# Designing a minibinder for a lysozyme-like protein

The target is a lysozyme-like protein from Thoracicalcarea.

Target sequence: MLKMLLPLMTVLLLWQRAASMEELCRECLCANSGGRIGDVASCVMPVSTDCLDGVYCGPYGMTIQYWMDAGQPGDNFFDCMGDWSCANKTLDNYVNKYCQTMFVGHSAPCSCEEQVRLHHCGPYSIHAAFCNTFYDNYFEPCIRSA

Starting binder: MSKREYLVIALRSLARIARRRPTKRIRLHKFYASVAWALRLAIDADDLSDEARERARRTLEYFYDNADELEENEDAAYILYEQLEELADAVE

Here is the predicted structure of the unmutated complex.
């Protein structure tokens, strides 16, 4: 019994580490979405119709077409972008849809970097110069400074 | 709200950005990706008329043919604005 508890506790600690990286990844994504630049304190749920440039809504700066591509969670885009659970579901659906060999070169799971590039740059542009600029200059410093 | 109604809102919202034009380079390229994405959804939408899907194809061709000019050429950006609005009208 004791011999099996040690391996189980090690697995649980590794799972906790993975959850922490996922949480930090989402936090840094929100801090660098919707017009924010590395500002975790300004990462709050905006009013559902308060969108950067009228199109990038919610904590992760998602568009209507993003949400449609993610399967329209919650059935109303503006309500969804005003709700953490729905915005997170939209993000998860989108990333899971495109985390596959045709887009990232391997099957799930995807790293935080791959998820962020899929999100910010779209599934066909994850290696484009502007995507490298976003990741290297805006997103990665947030991860590093945590 | 239906898929078509949401697509119309997306197209008209992107058209307003094209008319105003993003001022920062990183936002400009995200805008370009957002436009191409919406147009691909319209091209592949099986609930749109053949006219609307053909308009979406022509708009996407214009966009790719003129992408380098959209940043610096107000006339090219205004044409994109007009084509996005005309597509939204055709979808509606």
């Amino acid at each position: 019994m004791l011999k099996m508890l040690l391996p189980l506790m090690t697995v649980l600690l590794l799972w906790q580490r993975a959850a922490s990286m996922e949480e930090l990844c989402r936090e840094c994504l929100c801090a660098n979405s919707g017009g924010r630049i590395g500002d975790v304190a300004s990462c709050v749920m905006p009013v559902s119709t308060d969108c950067l440039d009228g199109v990038y809504c919610g904590p992760y700066g998602m568009t209507i077409q993003y949400w449609m591509d993610a399967g329209q969670p919650g059935d109303n885009f503006f309500d969804c972008m005003g709700d953490w659970s729905c915005a997170n579901k939209t993000l998860d659906n989108y990333v899971n849809k495109y985390c596959q060999t045709m887009f990232v070169g391997h099957s799930a799971p995807c790293s935080c970097e791959e998820q962020v590039r899929l999100h910010h740059c779209g599934p066909y542009s994850i290696h484009a110069a502007f995507c490298n600029t976003f990741y290297d200059n805006y997103f990665e410093p947030c991860i590093r400074s945590a | 709200m239906s898929k078509r109604e949401y697509l119309v809102i997306a197209l008209r919202s992107l058209a307003r950005i094209a008319r105003r034009r993003p001022t920062k380079r990183i936002r400009l390229h995200k805008f370009y990706a957002s436009v191409a994405w919406a147009l691909r959804l319209a091209i592949d939408a099986d609930d749109l008329s053949d006219e609307a899907r053909e308009r979406a194809r022509r708009t996407l061709e214009y966009f790719y043919d003129n992408a380098d000019e959209l940043e610096e050429n107000e006339d090219a950006a205004y044409i994109l604005y007009e084509q996005l609005e005309e597509l939204a009208d055709a979808v509606e």

All structures and binding changes described here are computed predictions, not measurements.

## Helix 1 and the patch around target I64

What does A10->F do in binder helix 1, where the alanine rests against target I64?

Result: The mutation is predicted to destabilize the complex. The binder shifts, F10 meets target T63 and Q65 instead, and binder Y6 loses target W67 and F77. The ring probably needs more room than this site offers, and new contacts on helix 2 do not compensate.

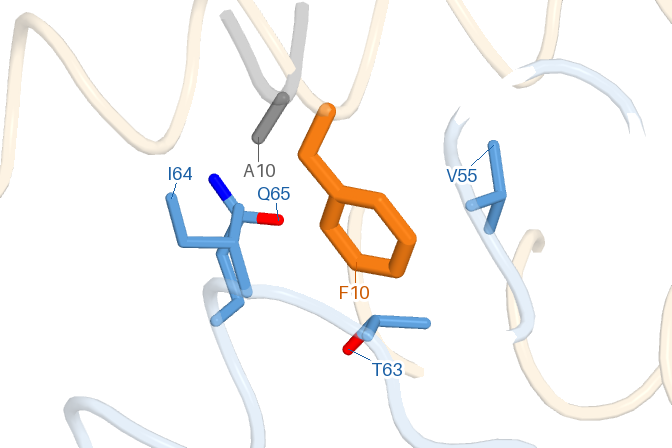
A10->F near target V55, T63, I64 and Q65, with the old side chain in gray, the new one in orange and target residues in blue. Each close-up shows one of several predicted models, with close polar atoms joined by dashes; only those that persist from model to model count as bonds in the text.

What if A10->G removes the methyl group that touches target I64?

Result: The modelled interaction gets weaker. The G10 backbone hydrogen-bonds to target Q65, but the I64 contact goes, and binder S34 and W37 lose their links to Q65. Alanine likely provides both a close fit and better helix support.

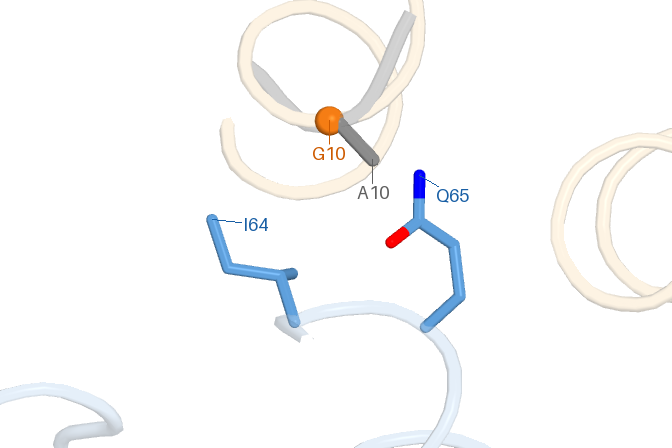
A10->G beside target I64 and Q65.

Binder Y6 lies against target I64, W67, M68 and F77 and hydrogen-bonds to the F77 backbone. Binder R20 has no lasting partner, and L41, on helix 2, touches target Q65. How does Y6->H/R20->H/L41->F fare?

Result: There is a large predicted loss, and the binder cannot be placed reliably. Histidine may be too short to replace the tyrosine's contacts, though the other mutations could also be responsible.

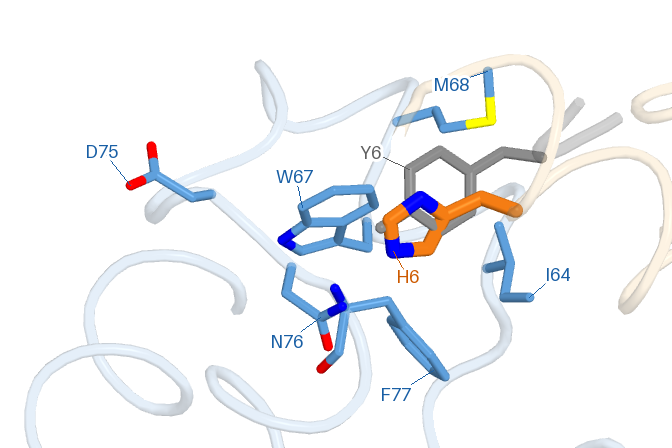
Y6->H among target I64, W67, M68 and F77.

## Both helices around target Y56 and Q65

On helix 2, binder K30 lies along target Y56 and H120 and hydrogen-bonds to the H120 backbone. What follows from K30->M?

Result: Predicted binding is essentially unchanged, and the baseline keeps lysine. M30 still touches both residues, with a backbone hydrogen bond to target Y56 replacing the bond to H120, while binder R27 reaches target L52. The positive charge appears dispensable.

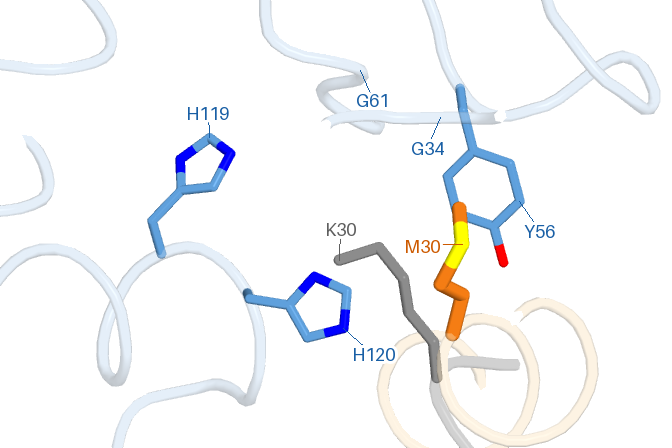
K30->M near target Y56, G61, H119 and H120.

Binder I9 and A10 both contact target I64, while binder R40 only grazes target Y124. What is the effect of I9->F/A10->S/R40->K?

Result: The modelled interaction gets much weaker, with no dependable bound arrangement. Added bulk and polarity beside the hydrophobic target I64 could be the cause, but this mutant does not separate the effects.

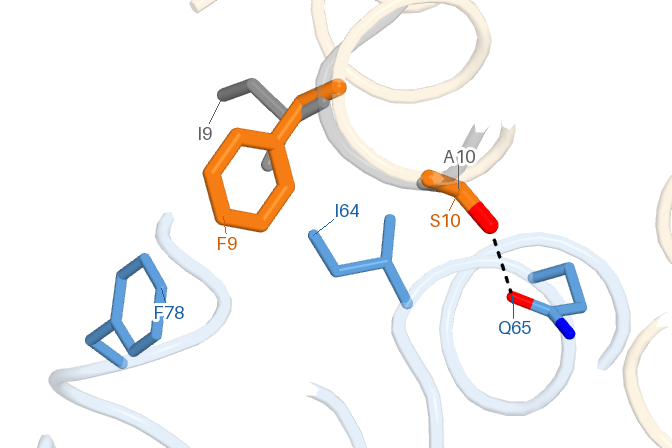
I9->F and A10->S near target I64, Q65 and F78.

Binder S34 hydrogen-bonds to target Y56 and, through its backbone, to Q65. Binder W37 contacts target Q65, Y66 and Y94 and hydrogen-bonds to D69, and binder L41 also touches Q65. What happens with S34->R/W37->Y/L41->M?

Result: This mutant is predicted to destabilize the complex greatly, and its position on the target is uncertain. A long arginine may not fit where serine sat, although no single mutation can be blamed.

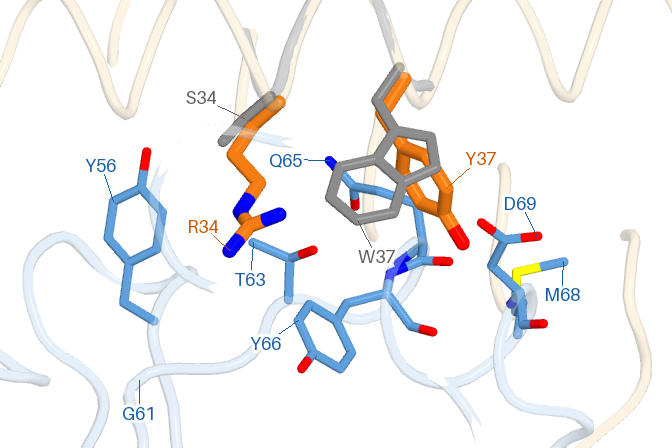
W37->Y and S34->R laid onto the earlier design's pose, near target Y56, Q65, Y66 and D69.

What about A10->E/R40->K/L41->I, at binder positions that respectively touch target I64, brush Y124 and meet Q65?

Result: A large loss is predicted, and no clear binding mode emerges. A charged side chain against target I64 is a plausible cause, with the other mutations' shares unknown.

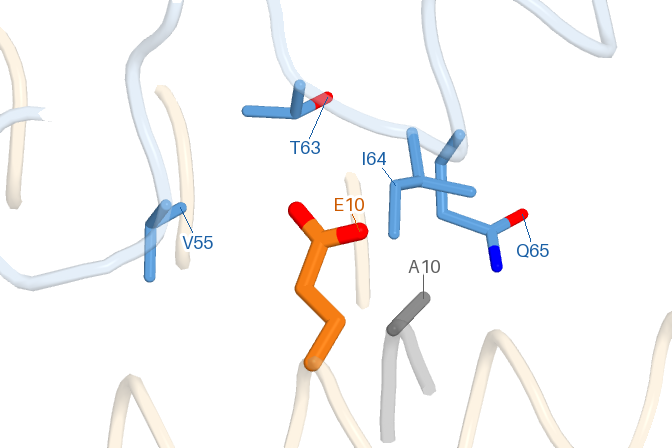
A10->E near target V55, T63, I64 and Q65.

Binder Y6 covers target I64, W67, M68 and F77, binder I17 meets target D53 and V55, and binder A38 sits against target Q65. How does Y6->L/I17->L/A38->V compare with the baseline?

Result: Predicted binding falls sharply, leaving no trustworthy placement. Leucine lacks the ring and hydroxyl of Y6, and valine may crowd position 38, so these hydrophobic replacements could hurt in several ways.

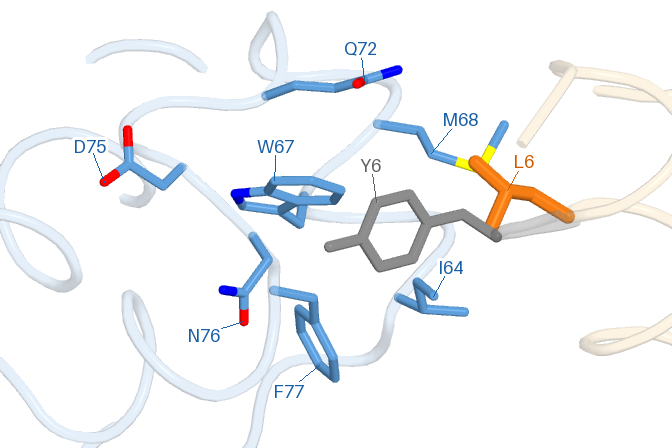
Y6->L among target I64, W67, M68 and F77.

Binder L14, on helix 1, makes only glancing contact with target V55 and Q65. What does L14->S do?

Result: The modelled interaction becomes far weaker, and the binder has no well-defined position. Such light contacts do not explain this. Leucine may instead support the binder's own hydrophobic core.

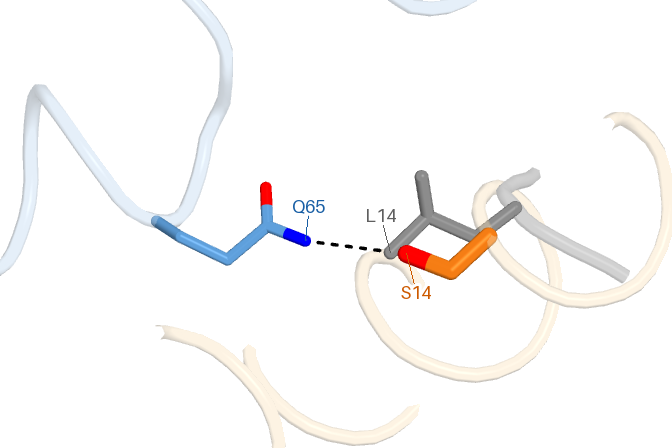
L14->S beside target Q65.

What happens when A10->V puts a branched side chain in place of the alanine touching target I64?

Result: This brings a large predicted loss, with no reliable docking. Valine branches close to the backbone and favors helices less than alanine does. Together with the glycine and phenylalanine mutants, this suggests a site suited to a methyl group.

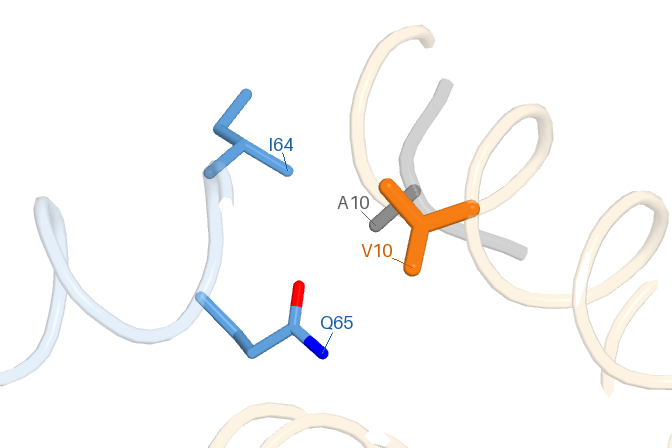
A10->V beside target I64 and Q65.

## Helix 2 and the stretch from target H120 to Y124

The baseline is still the starting binder, whose R40 just skims target Y124. What does R40->H change?

Result: A large gain is predicted, and this mutant becomes the baseline. H40 settles against target Y124. A compact ring probably matches the tyrosine better than a long, flexible arginine does.

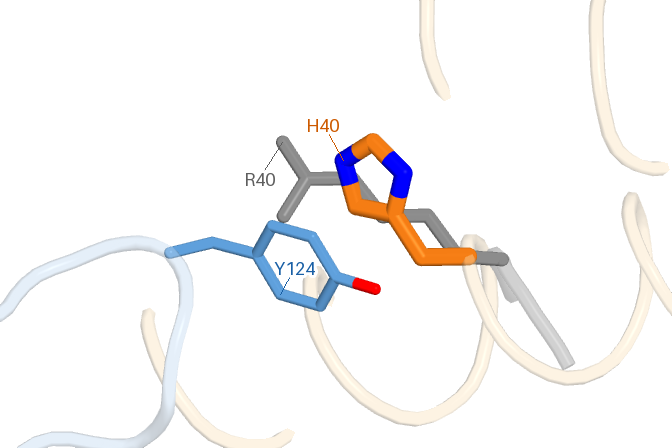
R40->H beside target Y124.

In this baseline, binder A33 touches target F130, and binder L41 touches target Q65 and M68. Binder W37 spans target Q65, Y66, Y94, G122 and P123 and hydrogen-bonds to D69. How does A33->G/W37->N/L41->E fare?

Result: The combination is predicted to destabilize the complex severely. G33 and N37 make only faint contact, though E41 hydrogen-bonds to target Q65. The binder shifts, and its Y6 loses target W67 and F77. Lost packing along helix 2 probably outweighs new contacts with target F130 and S125.

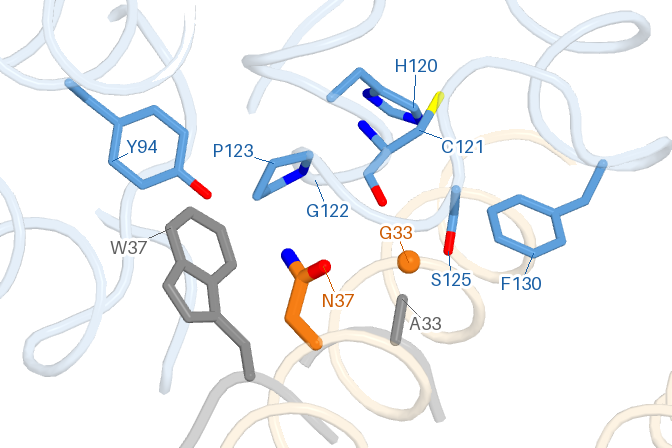
W37->N and A33->G near target Y94, H120, C121, G122, P123 and F130.

What if K30->E reverses the charge of the lysine that contacts target Y56 and hydrogen-bonds to the H120 backbone?

Result: The modelled interaction stays about level, so lysine remains. E30 hydrogen-bonds to target H120 and touches F130, while binder R27 loses a salt bridge to target D53. Lysine, methionine and glutamate all reach H120, which suggests that reach matters more than charge.

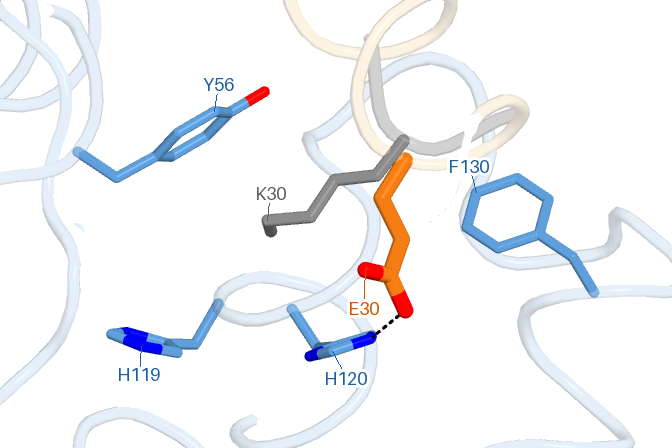
K30->E near target Y56, H119, H120 and F130.

Binder I17 contacts target D53 and V55, binder S34 hydrogen-bonds to target Y56 and Q65, and binder L41 meets target Q65 and M68. What comes of I17->V/S34->N/L41->P?

Result: The predicted loss is large, and the bound arrangement is unresolved. Proline lacks the backbone NH that a helix uses for hydrogen bonding and may distort helix 2, but its effect is not isolated.

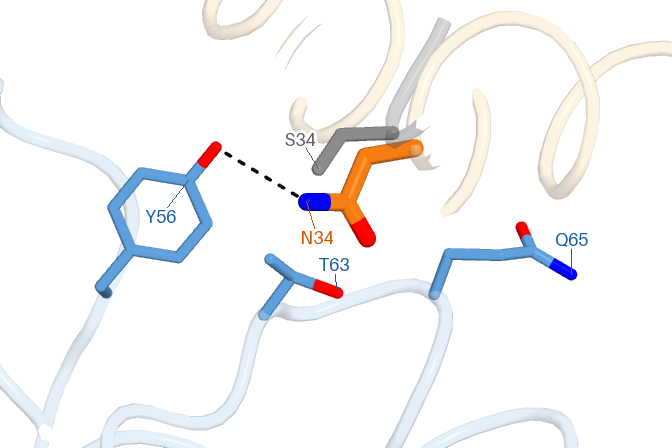
S34->N near target Y56, T63 and Q65.

## The surfaces around target M68 and Y138

Binder L7, on helix 1, lightly brushes target M68. What is the effect of L7->E?

Result: The modelled interaction weakens. E7 makes fuller contact with target M68, but binder I9 loses target I64, binder S34 loses its bond to target Q65, and binder W37 switches its hydrogen bond from target D69 to Y98. A charge beside methionine may unsettle the surrounding fit.

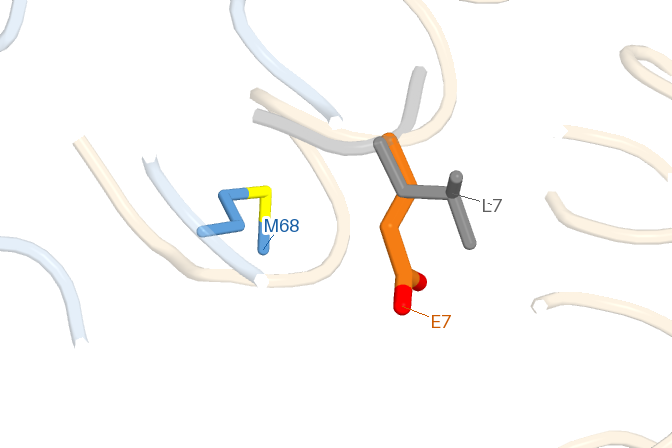
L7->E beside target M68.

Near the start of helix 2, binder I26 leans on target Y138. What does I26->M do?

Result: There is a predicted loss, although M26 touches target F134 as well as Y138. The contacts do not account for it. Methionine's greater flexibility may make it costlier to hold in place.

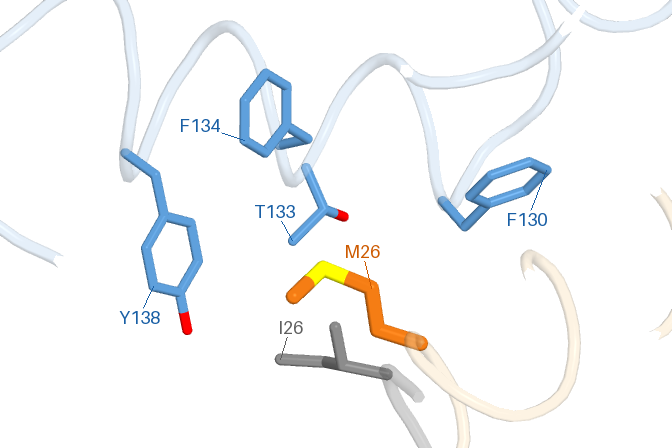
I26->M near target F130, T133, F134 and Y138.

Binder R25 has no regular target partner, and binder H29 touches target F130. Binder W37 lies across target Q65, Y66, Y94, G122 and P123, with a hydrogen bond to D69. How does R25->E/H29->S/W37->T compare?

Result: The mutant is predicted to stabilize the complex and becomes the baseline. E25 hydrogen-bonds to target Y138. S29 bonds to target H120 while still touching F130, and T37 bonds to target Y94 while contacting Q65 and D69. Binder K3, F31 and Y32 also gain contacts, though the hydrogen bonds from binder K30 to target H120 and from binder S34 to target Y56 disappear. The new polar pairings may together outweigh these losses and the missing tryptophan ring, but no single mutation can take the credit.

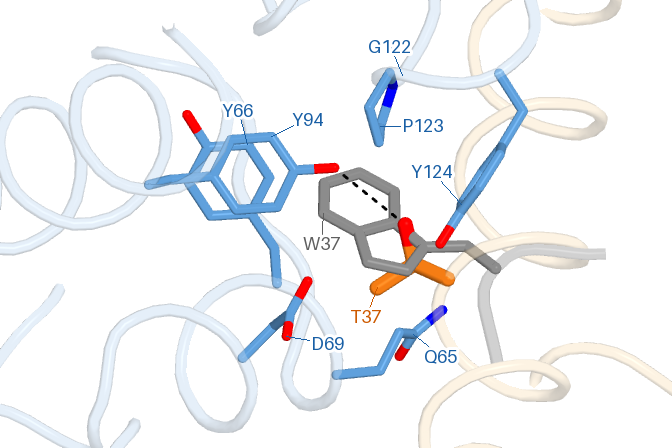
W37->T near target Q65, Y66, D69 and Y94.

## The whole interface

The best design carries R25->E/H29->S/W37->T/R40->H, with a large predicted gain over the start and a confidently modelled interface.

Final binder: MSKREYLVIALRSLARIARRRPTKEIRLSKFYASVATALHLAIDADDLSDEARERARRTLEYFYDNADELEENEDAAYILYEQLEELADAVE

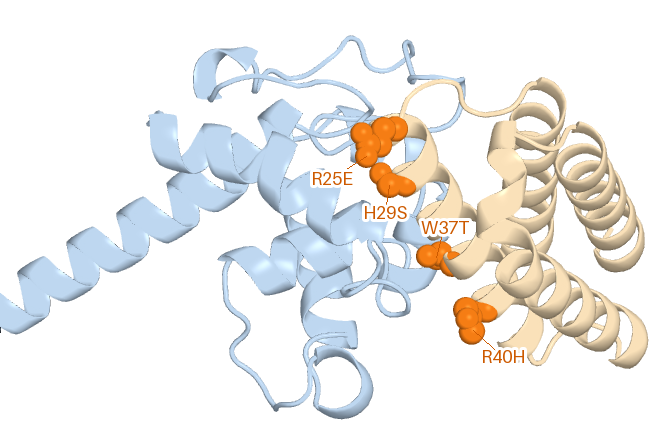
The final complex, with the target in pale blue, the binder in pale orange and side chains that differ from the start as orange spheres.

On binder helix 1, the predictions favor keeping Y6 against target I64, W67, M68 and F77, with hydrophobic I9 and small A10 beside I64. The case for alanine rests on single mutations, whereas Y6 and I9 change only in combinations. Leucine is favored at binder positions 7 and 14 despite little target contact. Binder R20 and R27 supply positive charges that pair with target D53.

On helix 2, the clearest predicted preference is histidine at position 40, against target Y124. Binder E25, S29 and T37 are favored as a set, offering hydrogen bonds to target Y138, H120 and Y94. Isoleucine is preferred to methionine at binder position 26, while position 30 accepts the long side chains tried, whatever their charge. Small S34 and A38 and hydrophobic L41 remain the binder's partners for target Q65, though none is tested alone.

The predictions argue against enlarging or removing the side chain of binder A10, placing glutamate at position 7 or serine at 14, and, less directly, putting glycine or proline into helix 2. They also caution against judging a mutation by added contacts alone, since several mutants gain contacts while their modelled interaction weakens.